Interviewer: How does a nanobody grip a surface where greasy side chains lie among charged ones? The target is a putative quinol monooxygenase from Sphingomonadaceae, and the site mixes leucines and aromatic rings with glutamates and arginines.

The target sequence is: MPDLQHGSIATLIEFTVDVARLDEFLAYMAEVAPGTRSFAGNLGFWTYADPENPAHVVHHVAWDSLASQLRYMEWRESTGVFDMIRSFIIEGPQLTYWQLTDIY

The starting nanobody is: DVQLVESGGGVVQPGGSLRLSCVASGYSIRNLVMGWYRQAPGKEREKVAHIYPKGATDYADSAKGRFTISRDESKNTVYLQMNSLRPEDTAAYYCRAFDTNLLKFYWGQGTLVTVSS

Structure prediction before any mutation:
Amino acid sequence: MPDLQHGSIATLIEFTVDVARLDEFLAYMAEVAPGTRSFAGNLGFWTYADPENPAHVVHHVAWDSLASQLRYMEWRESTGVFDMIRSFIIEGPQLTYWQLTDIY
Amino acid sequence: DVQLVESGGGVVQPGGSLRLSCVASGYSIRNLVMGWYRQAPGKEREKVAHIYPKGATDYADSAKGRFTISRDESKNTVYLQMNSLRPEDTAAYYCRAFDTNLLKFYWGQGTLVTVSS
């Protein structure tokens, strides 16, 4: 893993996908997620699901800077990947920014 | 969709100050990452500053100590206060918004800043 450090940023992107299309969504994510991990400035990509509703997910993406995260968003917007991801979503998405303060 | 209108550009002598404004409409700046970018003739567009949806700020090294990004939620407006201006600051300045719900970018049309003696 690239080095996480004080001042790294994270995005948390929370959404719910159509449960009938969850397997299709997961297959699409497996196709596109390697591009996220390899993008300059990416420090990690973790996905989480609500144990009581596996269609309710959070994507946690770590970046070395806000600028890197925004360049990544520009790229994904231009390639249509976010339009495809939105087609699976019935609630959200909501993206929030967090800064890493401590690692234990 | 978000519409952005910049104003406040002009001609100023070195050492002078200008305040740029960017009025957003169509969406609250509480849900946007707002920023200022600039492009000098023959150069790539570059970051000047960003302000997070809740107000934290982030600056390019060239802007630190001289420029301040701020916002007024009641006017849905973001500002760039530029002090101690230098000829190297001459550029078109653009406001940009990133919508954290739609995951989309919007640009203003720009305002020209000229710093010359």

Designer: Every structure and outcome here is a computed prediction, not a measurement. Numbering runs sequentially along each chain. Initially, the binder's CDR3 loop lies against target Leu70, Met73, Phe82 and Leu95, with a salt bridge to Glu74, while CDR1 and CDR2 meet target Tyr97. Mutations are always in the binder, and the baseline is the best design so far.

Interviewer: How does the binder fare with isoleucine in place of Val33 and glutamate in place of Leu102?

Designer: It is predicted to underperform the baseline. Residue 33 shifts from target Tyr97 to Leu70, while residue 102 keeps its backbone hydrogen bond to target Arg86. Binder Thr100 loses its backbone bond to target Leu95, and Leu103 its packing there, which may account for the cost.

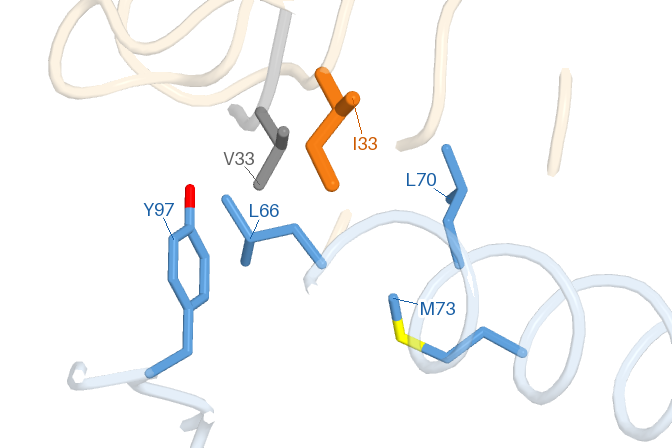
Isoleucine in place of Val33 near target Leu70 and Tyr97, with the old side chain gray, the new one orange and target residues blue. In every panel, a dashed line is a polar contact in that particular model; the text counts only contacts that most of the models share.

Interviewer: Is a variant with lysine in place of Arg96 and tyrosine in place of Phe98 a stronger binder?

Designer: No, it is predicted to be much weaker. Lysine forms salt bridges to target Glu74 and Glu77 but lacks arginine's packing against Glu74. Tyrosine keeps target Met73 and loses Leu70, and binder contacts with target Leu95 and Tyr97 also drop away. Charge pairing apparently cannot replace that fit.

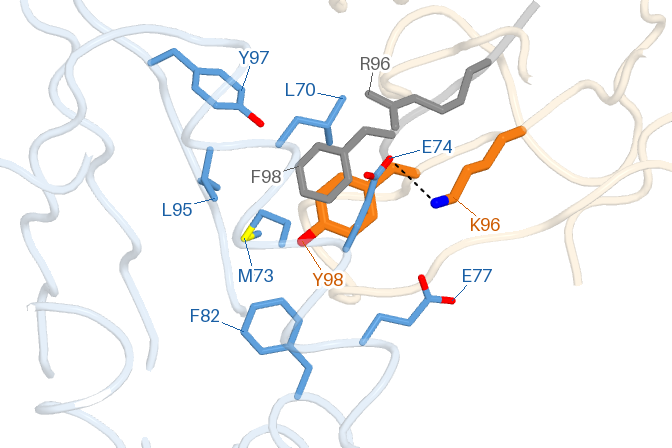
Lysine in place of Arg96 and tyrosine in place of Phe98, with target Leu70, Met73, Glu74 and Glu77.

Interviewer: What is the net effect of valine in place of His50, leucine in place of both Tyr52 and Phe98, and methionine in place of Phe105?

Designer: A predicted loss in binding. Four rings become non-aromatic side chains. Residues 98 and 105 both leave target Leu70, and 105 also loses Glu77. Binder Asp58 and Tyr59 pick up target Gln5, but that seems poor compensation for thinner coverage of the helix.

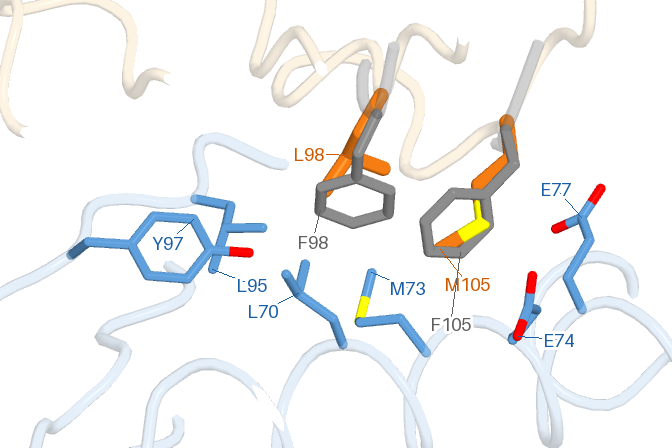
Leucine in place of Phe98 and methionine in place of Phe105, with target Leu70, Met73, Glu74 and Glu77.

Interviewer: Could tyrosine in place of His50, Thr100 and Leu102, plus asparagine in place of Leu103, give a tighter hold?

Designer: No, the modelled hold is far looser. Tyr50 and Tyr100 add hydrogen bonds to target Glu74 and Gln69, but residue 100 loses its backbone bond to target Leu95. Polar Asn103 gives up target Pro93 and Leu95, and binder Val33 and Tyr52 leave Tyr97. The lost hydrophobic contact probably outweighs the new bonds.

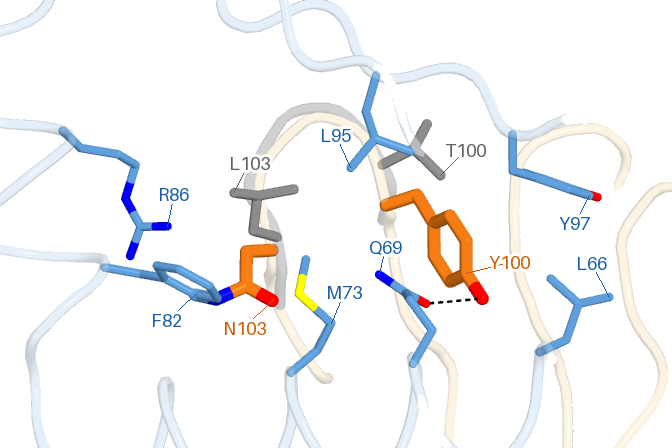
Tyrosine in place of Thr100 and asparagine in place of Leu103, with target Gln69, Phe82 and Leu95.

Interviewer: With lysine in place of Phe98 and isoleucine in place of Phe105, is binding tighter or looser?

Designer: Far looser, by prediction, with no reliable pose to inspect. Both rings covered target Leu70 and Met73, so a charge and a smaller branched side chain plausibly suit that oily patch badly.

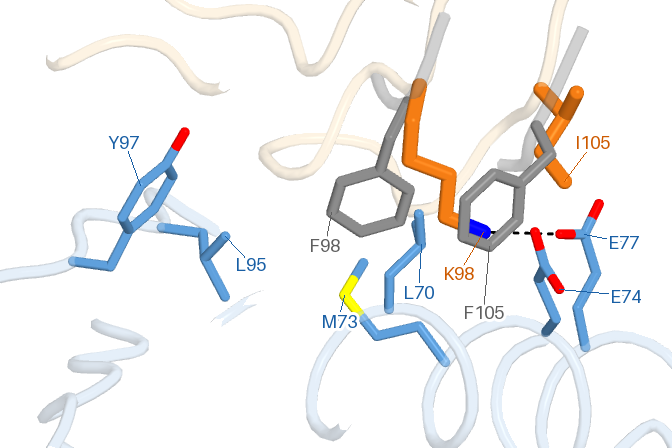
Lysine in place of Phe98 and isoleucine in place of Phe105, with target Leu70 and Met73.

Interviewer: Is tyrosine in place of Lys104, with alanine in place of Phe105, an improvement?

Designer: No, it is a large predicted step backward, and the binder's placement is uncertain. Lys104 lay against target Arg86, while Phe105 spanned target Leu70, Met73, Glu74 and Glu77. Alanine's methyl group is unlikely to fill that space.

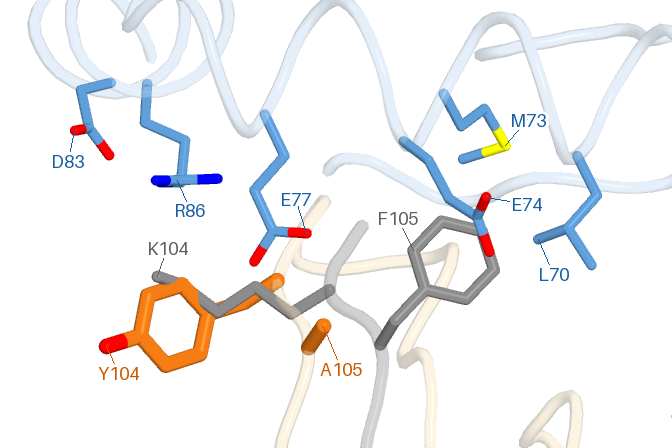
Tyrosine in place of Lys104 and alanine in place of Phe105, with target Met73, Glu77 and Arg86.

Interviewer: How do glutamine in place of Arg96 and tyrosine in place of Leu103 compare with the baseline?

Designer: The variant is expected to fall far short, and no dependable complex emerges. Neutral glutamine cannot keep the salt bridge to target Glu74, and tyrosine may crowd the spot leucine filled among target Phe82, Pro93 and Leu95. Either could be responsible.

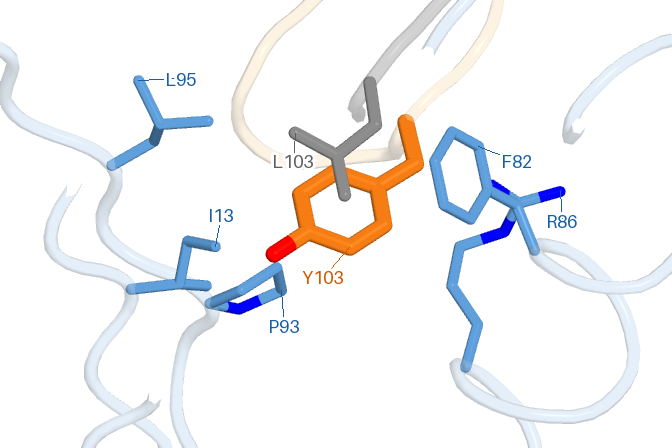
Tyrosine in place of Leu103, with target Phe82, Pro93 and Leu95.

Interviewer: Is binding stronger with glutamate in place of Tyr52, tyrosine in place of Phe98, valine in place of Lys104 and isoleucine in place of Phe105?

Designer: No, the prediction is much weaker binding, without a trustworthy pose. Glutamate puts a charge where a ring met target Leu66 and Tyr97, and both phenylalanines over target Met73 change too, so blame cannot be divided.

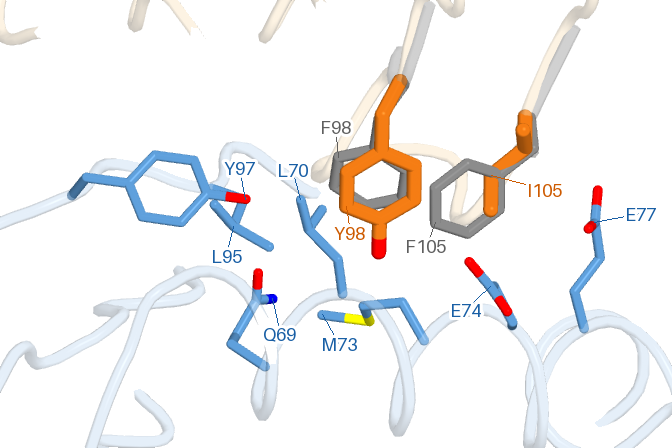
Tyrosine in place of Phe98 and isoleucine in place of Phe105, laid onto the earlier design's pose beside target Leu70 and Met73.

Interviewer: What is the net effect of isoleucine in place of Val33, leucine in place of both Pro53 and Ala56, and arginine in place of Leu102?

Designer: A predicted gain, so this becomes the baseline. Leu56 reaches target Leu66, where alanine had no steady contact. Ile33 stays on target Tyr97, and residue 53 moves from Tyr97 to Leu95. Arg102 only grazes target Arg86, but binder Asn101 now bonds to it. Phe98 trades target Leu70 for Phe82, Tyr52 gains Leu70, and CDR3 loosens at target Leu95. The added hydrophobic contact may help, though no mutation is isolated.

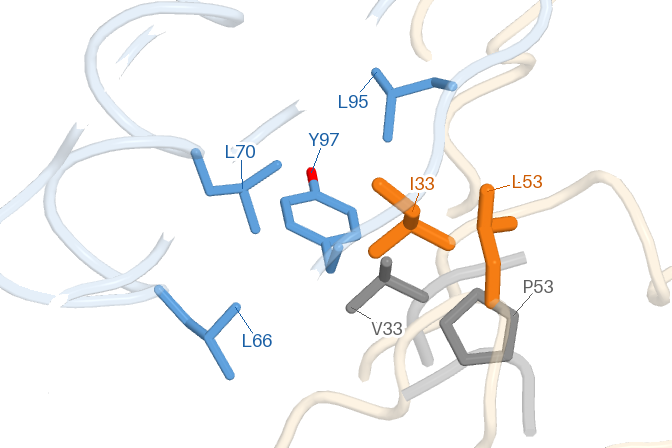
Isoleucine in place of Val33 and leucine in place of Pro53, with target Leu95 and Tyr97.

Interviewer: Could valine in place of Ile33 and proline in place of Leu53 tighten the hold?

Designer: Yes, the computed hold is tighter, making this the baseline. Val33 stays on target Tyr97, Pro53 returns to it, and binder Tyr52 leaves target Leu70. These contacts don't explain the gain. Only Leu56 and Arg102 now differ from the start, so together they carry the advance over it.

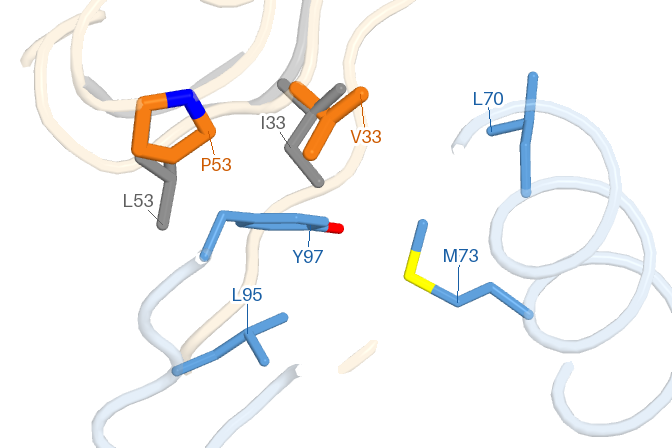
Valine in place of Ile33 and proline in place of Leu53, with target Leu95 and Tyr97.

Interviewer: Does methionine in place of Tyr52, with threonine in place of Asn101, bind more tightly or more loosely?

Designer: Much more loosely, the prediction says. In this baseline, Tyr52 and Asn101 hydrogen-bond to the backbone of target Leu66 and Gly92, respectively. Both bonds vanish, although methionine still lies against target Leu66 and Tyr97. Binder Pro53 and Leu56 also lose their partners, suggesting that the polar anchors help seat the loops.

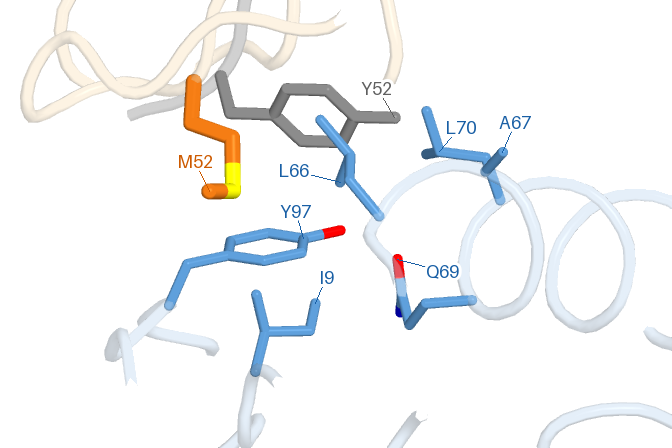
Methionine in place of Tyr52, with target Leu66, Leu70 and Tyr97.

Interviewer: Is leucine in place of Pro53, with glycine in place of Lys54, an improvement?

Designer: Yes, a predicted improvement, and both carry forward. Leu53 covers target Leu95 as well as Tyr97, and binder Asn101 gains a hydrogen bond to target Arg86. Lys54 only brushed target Tyr97 and Trp98, and glycine has no steady contact. Leucine was among the mutations usefully undone earlier, so its value may depend on having Val33 or flexible Gly54 nearby.

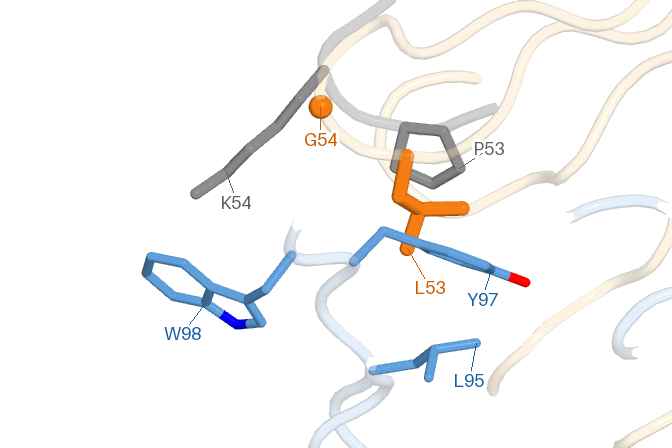
Leucine in place of Pro53 and glycine in place of Lys54, with target Leu95, Tyr97 and Trp98.

Interviewer: How does the binder fare with phenylalanine in place of Tyr52, serine in place of Thr57, glycine in place of Leu103 and tyrosine in place of Phe105?

Designer: It is expected to trail the baseline. Phe52 lacks the hydroxyl for bonding to target Leu66, Gly103 abandons target Phe82, and Tyr105 keeps only target Glu74. Residue 57 remains peripheral. Binder Phe52 and Phe98 gain target Leu70, apparently too little to compensate.

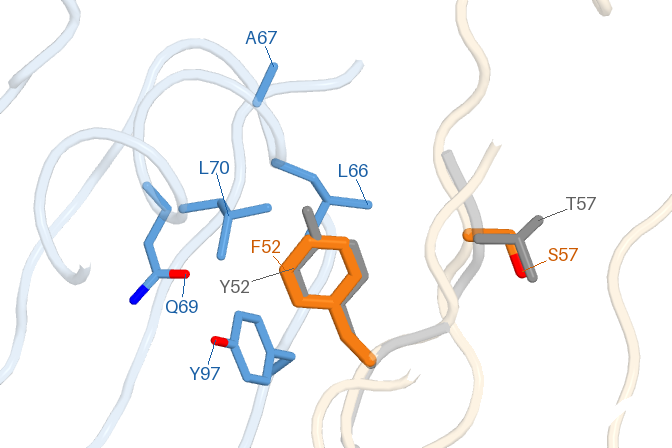
Phenylalanine in place of Tyr52 and serine in place of Thr57, with target Leu66, Leu70 and Tyr97.

Interviewer: Is binding stronger with isoleucine in place of Leu56, serine in place of Thr57, lysine in place of Arg96 and histidine in place of Thr100?

Designer: No, it is modelled as far weaker. Ile56 and Lys96 keep their partners, and His100 adds a bond to target Leu95's backbone. However, binder Tyr52 leaves target Tyr97, Leu53 leaves Leu95, and Lys104 sits near the like-charged target Arg86. Bulkier histidine may displace CDR2, but that is conjecture.

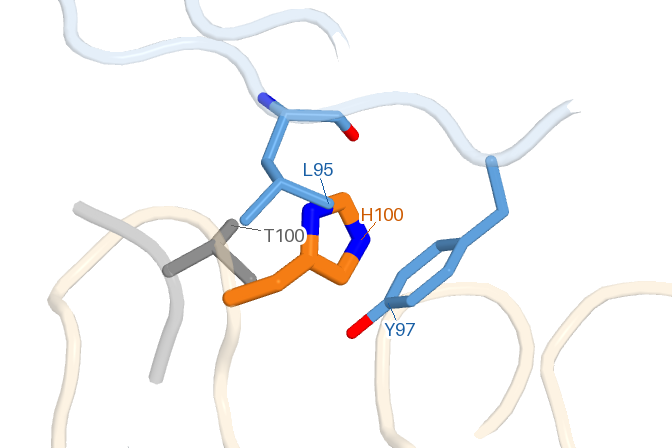
Histidine in place of Thr100, with target Leu95 and Tyr97.

Interviewer: What is the net effect of phenylalanine in place of both Tyr52 and Leu103, asparagine in place of Asp58 and leucine in place of Thr100?

Designer: A large predicted loss. Packing survives at every mutated position, and Phe103 even adds target Pro93. Yet the bonds from binder residues 52 and 101 to the target's backbone both disappear, as in the methionine and threonine variant, which again suggests they matter.

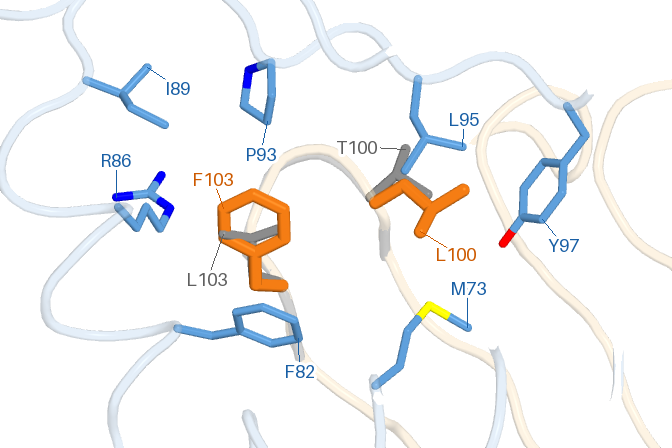
Leucine in place of Thr100 and phenylalanine in place of Leu103, with target Phe82, Pro93 and Leu95.

Interviewer: Could histidine in place of Phe98, leucine in place of both Thr100 and Phe105, and lysine in place of Arg102 tighten the hold?

Designer: No, the expected hold is far looser, with no credible docking. Phe98 lay against target Met73 and Phe82, and Phe105 along the helix around Met73. Smaller or more polar replacements probably cover this surface poorly.

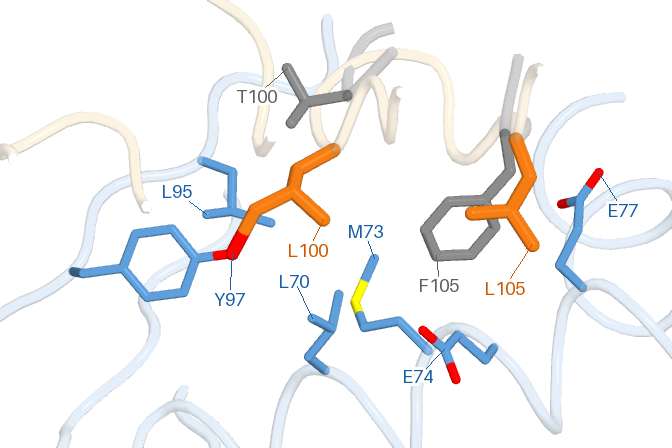
Leucine in place of both Thr100 and Phe105, with target Leu70, Met73 and Leu95.

Interviewer: Is binding tighter or looser with valine in place of both His50 and Leu103, and arginine in place of both Lys104 and Phe105?

Designer: Far looser in the prediction, and the pose is unresolved. Arg104 could in principle keep lysine's salt bridge to target Asp83. But valine shortens the reach toward target Phe82, and Arg105 brings charge to target Leu70 and Met73, which nearby glutamates may not offset.

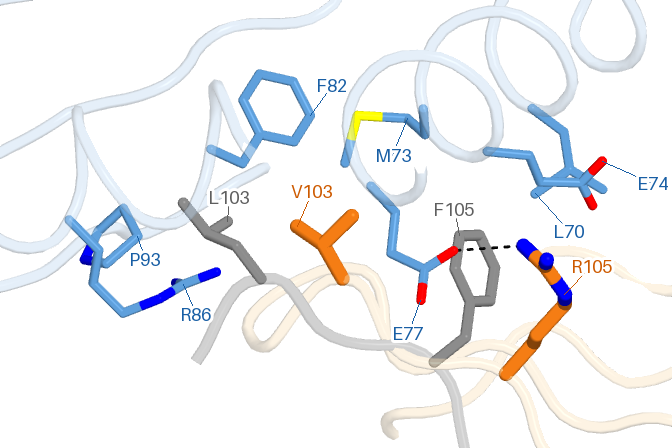
Valine in place of Leu103 and arginine in place of Phe105, with target Leu70, Met73 and Phe82.

Interviewer: Which design comes out best overall?

Designer: The one carrying Leu53, Gly54, Leu56 and Arg102. It is predicted to bind far better than the start, with a confidently modelled interface.

Its sequence is: DVQLVESGGGVVQPGGSLRLSCVASGYSIRNLVMGWYRQAPGKEREKVAHIYLGGLTDYADSAKGRFTISRDESKNTVYLQMNSLRPEDTAAYYCRAFDTNRLKFYWGQGTLVTVSS

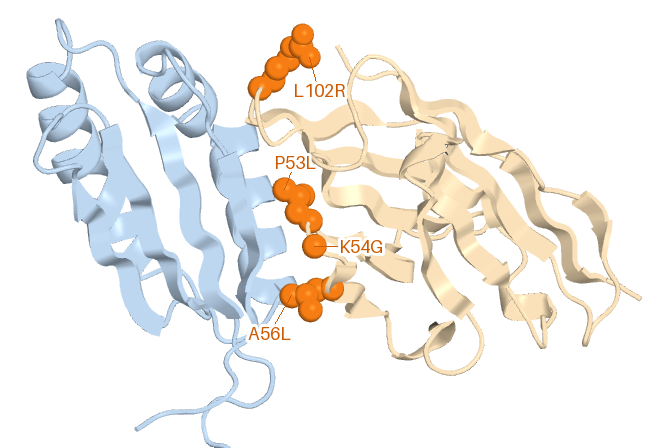
The whole final complex, with the target pale blue, the binder pale orange and side chains that differ from the start as orange spheres.

Interviewer: What does this target want from a binder?

Designer: The predictions favor hydrophobic coverage held by polar anchors. Binder Phe98, Phe105 and Leu103 cover the patch formed by target Leu70, Met73 and Phe82, with His50 also on Leu70. Val33, Tyr52, Leu53 and Leu56 cover target Leu66, Leu95 and Tyr97, and compact Thr100 sits on Leu95.

Around these, binder Tyr52 and Asn101 bond to the target's backbone, Arg96 and framework Lys47 pair with target Glu74, and Lys104 pairs with target Asp83.

The predictions disfavor replacing either phenylalanine or Arg96, resizing Leu103, enlarging Thr100 and removing Tyr52's hydroxyl. Those mutations always came with others, so each warning is an inference.